# Minibinder variants against the AA1-like domain-containing protein of Cryomyces minteri

Target sequence: MRLAALASSTLFTLATAAPVLEKRFVEETPWHLTKFFAFTAAPGPDGVSAISFHFCDTNAGIEVETECSRTLPPGSGRSPVDPDTYYPCKNATVRFQFKGCREELQGFFQARRVGPPGLDVVTAFGSANTTLQIVESDAGTKAWSKSIDVPITALIA

Starting binder: EPAFIIDFTGDEPIIRKSKGFLRRLKKLLRRLKKHRGKSSLFYFIFKQIYEDYKRNGPRFPPFDE

The predicted pose of the binder on its target:
């Protein structure tokens, strides 16, 4: 931000409190991820890394339900996702980013979704630290959770 | 360029506004009402902001538009 703007600063986006709004307006209606897993295959020609989960937004008027996944070619030997990239779900108005936890059993999930037709000028972001069950084997490392709730953290319009 | 960003991450929601915020918010509310009526989460939230601004004006720091 360049408020250096000197003096009569050019009007940029200014941050102000919004006391009419409460966090509970979005915290009570998080996005729901279910059957989440991320698998990083061990090095080798046959291992297949993948990530998969079901995404559901039950908020009134903007409901969406979609499958989100990526599967790498055999032998990639690496995480199924680049932690800095948003990938589209089957319904591409939903995109996700995942930063896996390697040492603390905790990952970080983010998603952004564009509103449905007519409301597509609005983008919602959500994020959550994830606590995942880790299963390690000779085949690779699986991180999974039955369900993850992802609160909406920002709206952009 | 977006008209505003609402950030819910802190203890209190914060709005970052761009120039022409009020006019653009009014247009947004009209569009939301036309396409989804008054039932959407988006409409509910943006309506709260608009009504608060109409009732109380810019809260502060001084923010024109």
């Amino acid at each position: 931000m360049r408020l250096a703007a000197l003096a009569s600063s050019t009007l940029f986006t200014l941050a102000t409190a919004a006391p009419v709004l409460e966090k509970r307006f979005v915290e009570e209606t998080p996005w729901h991820l279910t059957k989440f897993f991320a698998f990083t295959a061990a090095p080798g020609p046959d291992g297949v890394s993948a990530i998969s989960f079901h995404f559901c937004d039950t908020n009134a008027g903007i409901e969406v339900e979609t499958e989100c996944s990526r599967t790498l070619p055999p032998g990639s030997g690496r995480s199924p996702v680049d932690p800095d990239t948003y990938y589209p779900c089957k319904n591409a108005t939903v995109r996700f980013q995942f930063k896996g936890c390697r040492e603390e059993l905790q990952g970080f999930f983010q998603a952004r979704r564009v509103g449905p037709p007519g409301l597509d000028v609005v983008t919602a972001f959500g994020s959550a630290n994830t606590t995942l069950q880790i299963v390690e084997s000779d085949a690779g490392t699986k991180a999974w959770s039955k369900s993850i709730d992802v609160p909406i953290t920002a709206l952009i319009a | 360029e977006p008209a505003f960003i609402i950030d819910f991450t802190g203890d209190e929601p914060i709005i970052r506004k761009s120039k022409g915020f009020l006019r653009r918010l009014k247009k947004l509310l009209r569009r939301l009402k036309k396409h989804r009526g008054k039932s959407s989460l988006f409409y509910f939230i943006f309506k709260q902001i608009y009504e608060d601004y109409k009732r109380n004006g810019p809260r502060f720091p001084p923010f024109d538009e």

Every structure and binding outcome here comes from computation rather than experiment.

## R36P

The starting binder is the first template, the design against which changes are compared. Its R36, in helix 1, rests against target P116 and L119. Given R36P, predicted binding stays about level, and the template is kept. Proline makes no lasting contact and binder H35 leaves target G118, so these contacts appear dispensable.

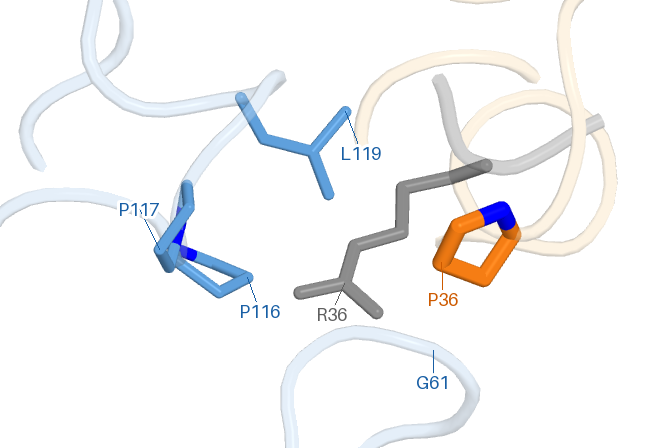
R36P beside target P116 and L119, with the old side chain gray, the new one orange and target residues blue. Each close-up shows one of several predicted models, with close polar atoms joined by dashes; the text goes by what most predictions agree on, which may be fewer bonds.

## S40M, P61Y and F63H

In the binder's loops, S40 grazes target A60 and G61, while P61 and F63 have no regular partner. Together the changes make the binder bind far worse in the prediction. The variant cannot be placed reliably on the target, leaving no contacts to explain the loss.

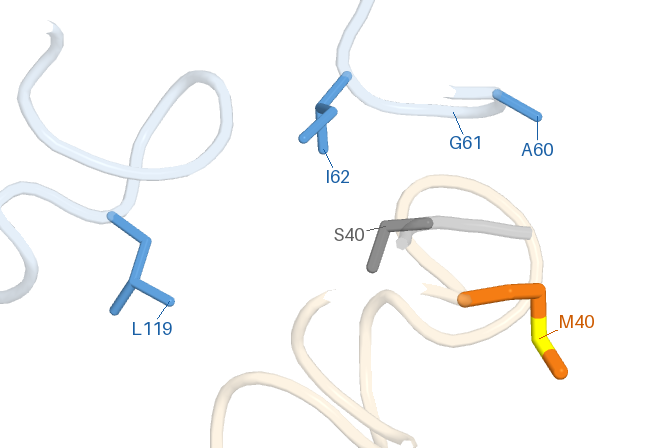
S40M near target A60, G61 and I62.

## A3L, I5L and F44I

In binder strand 1, A3 forms a backbone hydrogen bond with target A157, and I5 touches target I156. Helix 2's F44 meets target F25. With these changes in place, the target is predicted to be engaged worse than by the template. The new residues keep those partners, though binder F46 loses target A157. Altered side-chain shapes may disturb nearby packing.

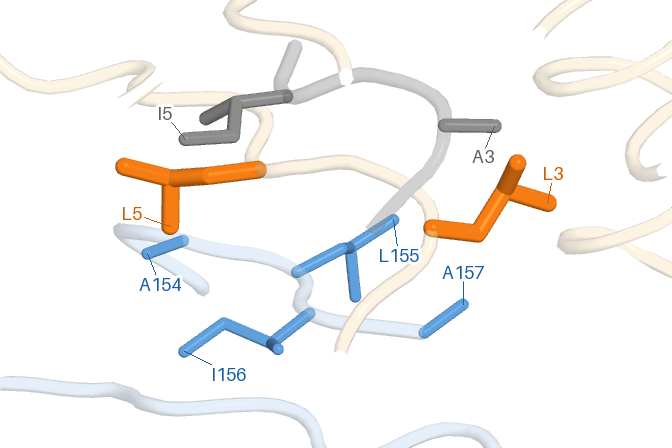
I5L and A3L alongside target I156 and A157.

## F46R

Binder F46, in helix 2, lies against target V122 and A157. Modelled binding drops sharply with F46R. Arginine finds no stable partner and the binder shifts, probably because a charged group suits this nonpolar patch poorly.

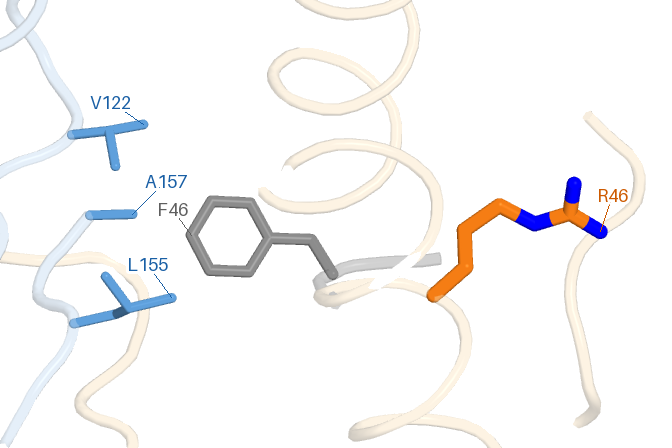
F46R with target V122, L155 and A157.

## R36K

This change keeps the positive charge of binder R36, which touches target P116 and L119. The variant is expected to bind much like the template and is not adopted. Lysine holds no persistent contact, again suggesting that the arginine's packing adds little.

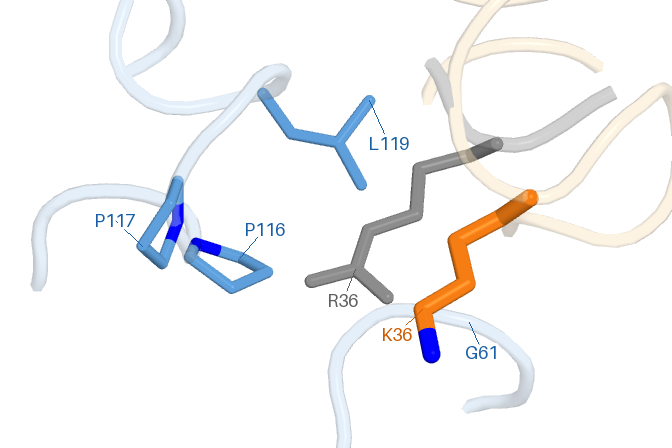
R36K near target P116 and L119.

## K17L

Binder K17, in strand 2, has no consistent contact with the target. With K17L in place, computed engagement is weaker than the template's. Leucine finds no partner either, but the binder moves, and its I6 and P13 lose target L21. The effect is presumably indirect.

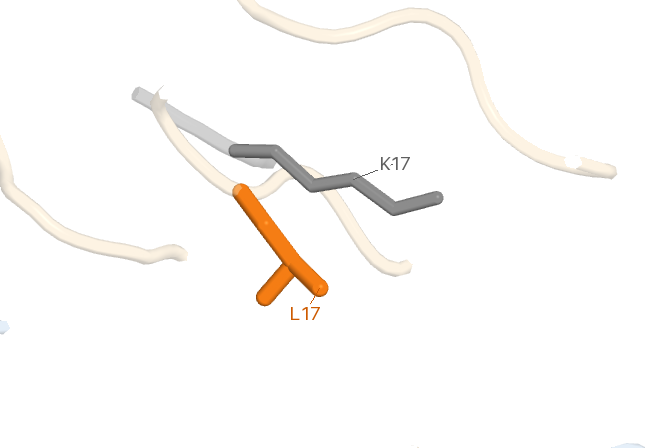
K17L, with the old binder overlaid on the new pose and no target residue close enough to draw.

## K19E, F46N and I49T

Binder loop residue K19 has no regular partner. In helix 2, F46 touches target V122 and A157, and I49 touches target L21. Predicted binding falls steeply with these changes, and no dependable arrangement emerges. Making two hydrophobic contact residues polar is a plausible cause, though the effects cannot be separated.

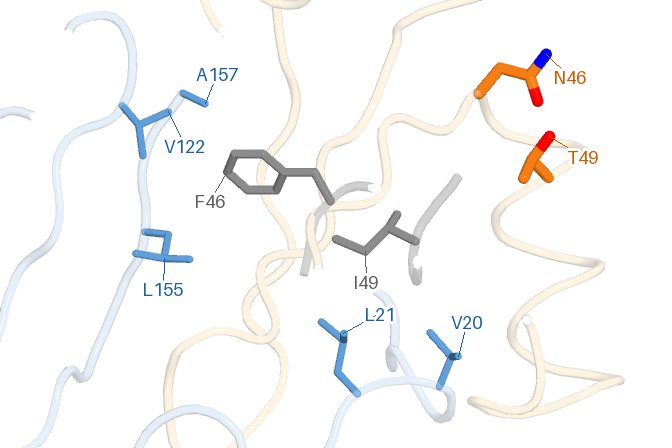
F46N and I49T near target L21, V122 and A157, with the variant overlaid on the earlier pose.

## I6S

Binder I6, in strand 1, nestles against target L21 and L155 and hydrogen-bonds to the latter's backbone. I6S makes the binder bind far worse in the model. Its placement becomes uncertain. Serine could still form the backbone bond, so the missing hydrophobic bulk is the likely cause.

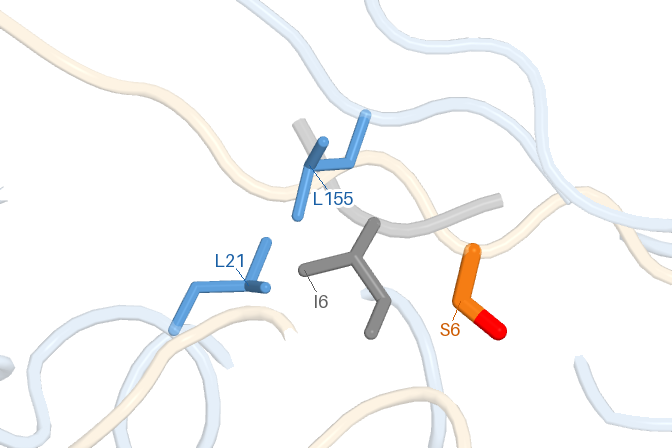
I6S with target L21 and L155.

## E12P

Binder E12 sits in the loop between the strands, without a lasting target contact. With E12P in place, the target is predicted to be engaged better than by the template. Proline meets target P19, and binder F8 gains target A154. The ring may both add nonpolar contact and stiffen the loop. This variant becomes the template.

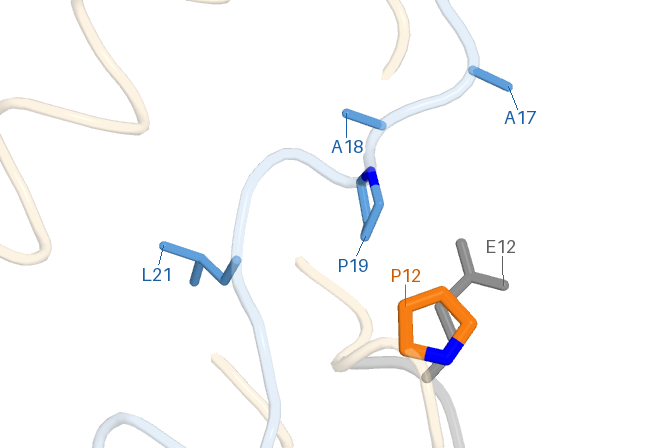
E12P near target A18, P19 and L21.

## I6V, L41Y and D52E

Binder I6 touches target L21 and L155. In helix 2, L41 contacts target N59, A60 and I62, and D52 meets target V20. Given these changes, computed binding drops heavily. The binder shifts, and although tyrosine reaches a wider surface, including target V26 and I152, valine keeps only its backbone bond and glutamate loses target V20. The new packing apparently cannot offset the losses.

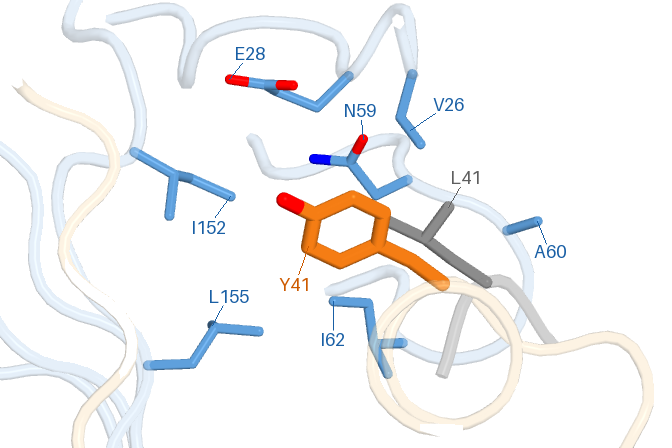
L41Y among target V26, E28, N59, I62 and I152.

## A3F, L41Y and F42Y

Binder A3 bonds to target A157, L41 contacts target N59, A60 and I62, and helix 2's F42 lies against target I62, L119, V122 and L155. The changes are predicted to make the binder bind worse. F3 adds packing against target A157, Y41 trades its partners for target E28, and Y42 loses target L119. The lost backbone bond between binder position 41 and target A60 may contribute.

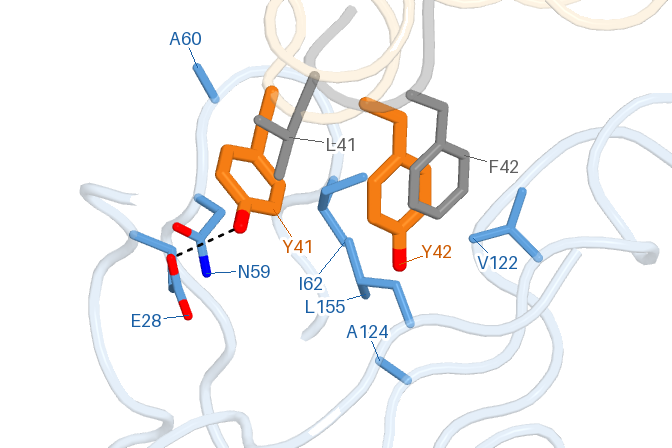
F42Y and L41Y near target E28, I62, V122 and L155.

## D7I, L32M and Q48R

Binder D7 (strand 1) brushes target T153, L32 (helix 1) touches target L119, and Q48 (helix 2) touches target L21. With these changes in place, modelled engagement is poorer than the template's. I7 stays peripheral and M32 keeps its partner, while R48 only skims target A18 and P19. Binder I15 also leaves target L21, so reduced cover of that leucine may matter.

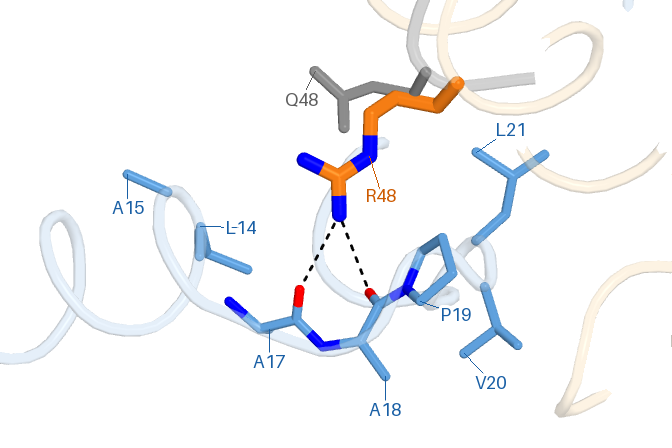
Q48R near target A18, P19 and L21.

## R36L

Binder R36 still rests against target P116 and L119. Given R36L, expected binding is roughly unchanged, and the template stays. Leucine turns to target I62 and V114 as helix 1 exchanges other contacts, with gains and losses apparently balancing.

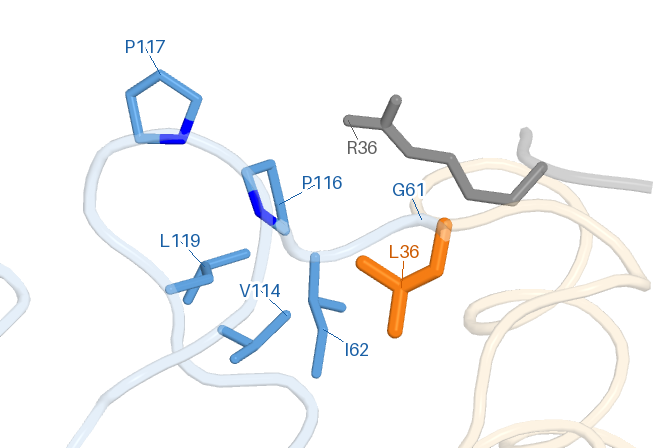
R36L with target I62, V114, P116 and L119.

## F8L, S40D and F42H

Binder F8, just past strand 1, contacts target V26 and T153 through L155. S40 meets target G61, and F42 meets target I62, L119, V122 and L155. The changes make the binder bind worse in the prediction. L8 retains its partners, but D40 only grazes target G61, and H42 keeps just target V122. Greater polarity beside this hydrophobic patch may be responsible.

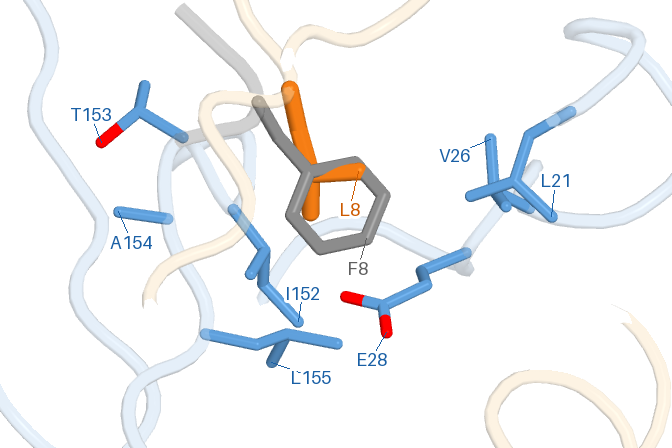
F8L beside target V26, I152, T153 and L155.

## H35R, F42Y and F44R

Binder H35, in helix 1, touches target G118. F42 covers the patch around target V122, and F44 meets target F25. With these changes in place, predicted engagement is better than the template's. R35 reaches target L119, Y42 keeps target I62, V122 and L155, and R44 largely releases target F25. Binder R36 gains a salt bridge to target D120, which may help despite the like charge of target R113 nearby. No change can be credited alone, and all three enter the template.

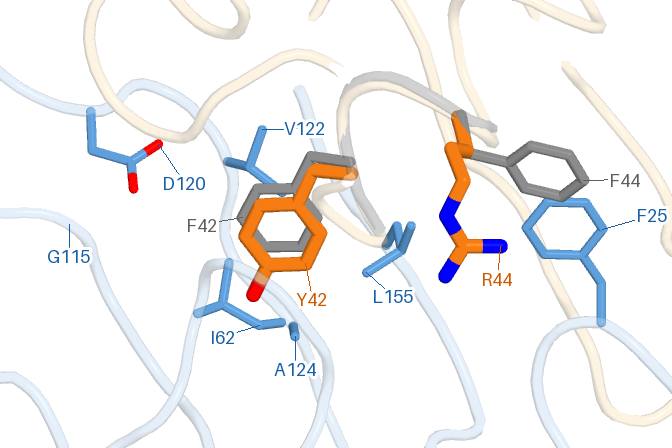
F42Y and F44R with target F25, I62, V122 and L155.

## A3F

Binder A3 pairs through its backbone with target A157. Given A3F, computed binding drops. Phenylalanine keeps the bond and leans on that alanine, while binder F46 moves from it to target V122 and L155. The added ring may compete with helix 2 for space.

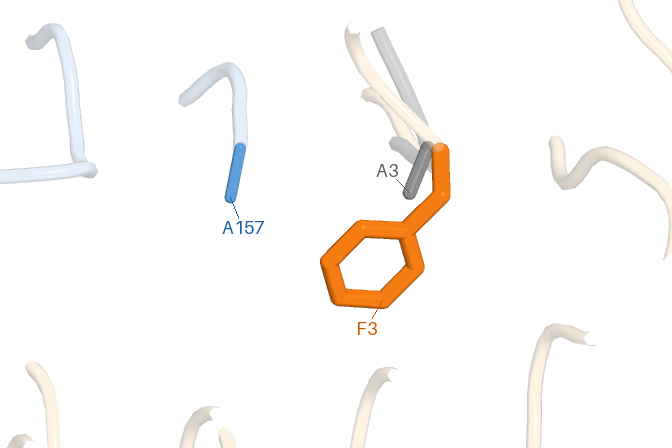
A3F beside target A157.

## I6V, L41Y and Q48K

Binder I6 touches target L21 and L155, L41 contacts target N59, A60 and I62, and Q48 meets target L21 and F25. These changes are predicted to make the binder bind far worse. Tyrosine adds target I152, but valine again keeps only its backbone bond, and lysine scarcely reaches target L21. Lost packing there is a likely cause, although L41Y may share responsibility.

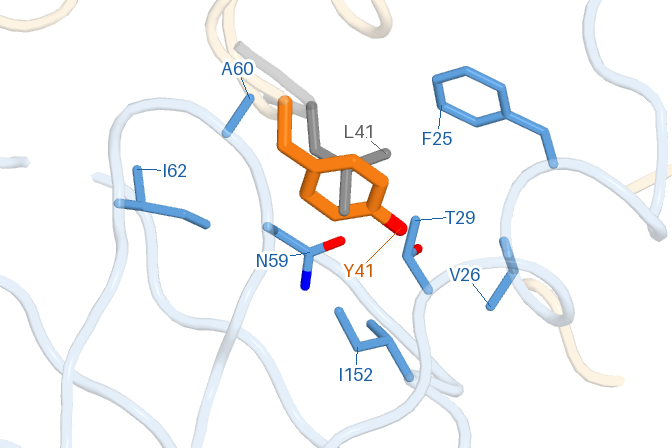
L41Y near target N59, A60, I62 and I152.

## E12P, H35R, F42Y and F44R together

The best design by prediction carries these four changes, and its modelled interface is confident.

Final sequence: EPAFIIDFTGDPPIIRKSKGFLRRLKKLLRRLKKRRGKSSLYYRIFKQIYEDYKRNGPRFPPFDE

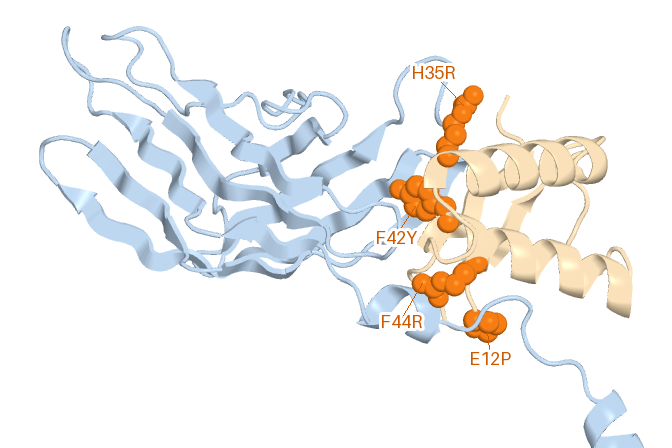
The final complex, with the target pale blue, the binder pale orange and side chains that differ from the start as orange spheres.

## What the target wants from a binder

The predictions favor backbone pairing backed by hydrophobic packing. Binder A3, F4, I6 and F8 hydrogen-bond along the target strand from T153 to A157. Position 3 does better small, while position 6 favors isoleucine, which reaches target L21 and L155.

In binder helix 2, the favored set is leucine at 41, tyrosine or phenylalanine at 42, and hydrophobic residues at 45, 46 and 49, with Q48 helping to cover target L21. Proline suits binder position 12, beside target P19. Arginines at binder positions 35 and 44 are supported only together with Y42. Position 36 tolerates proline, lysine and leucine, though all were tried before its salt bridge appeared.

The predictions argue against serine at binder position 6, arginine at 46, phenylalanine at 3 and leucine at 17. Every variant containing I6V or L41Y also fares worse, although neither change is tested alone.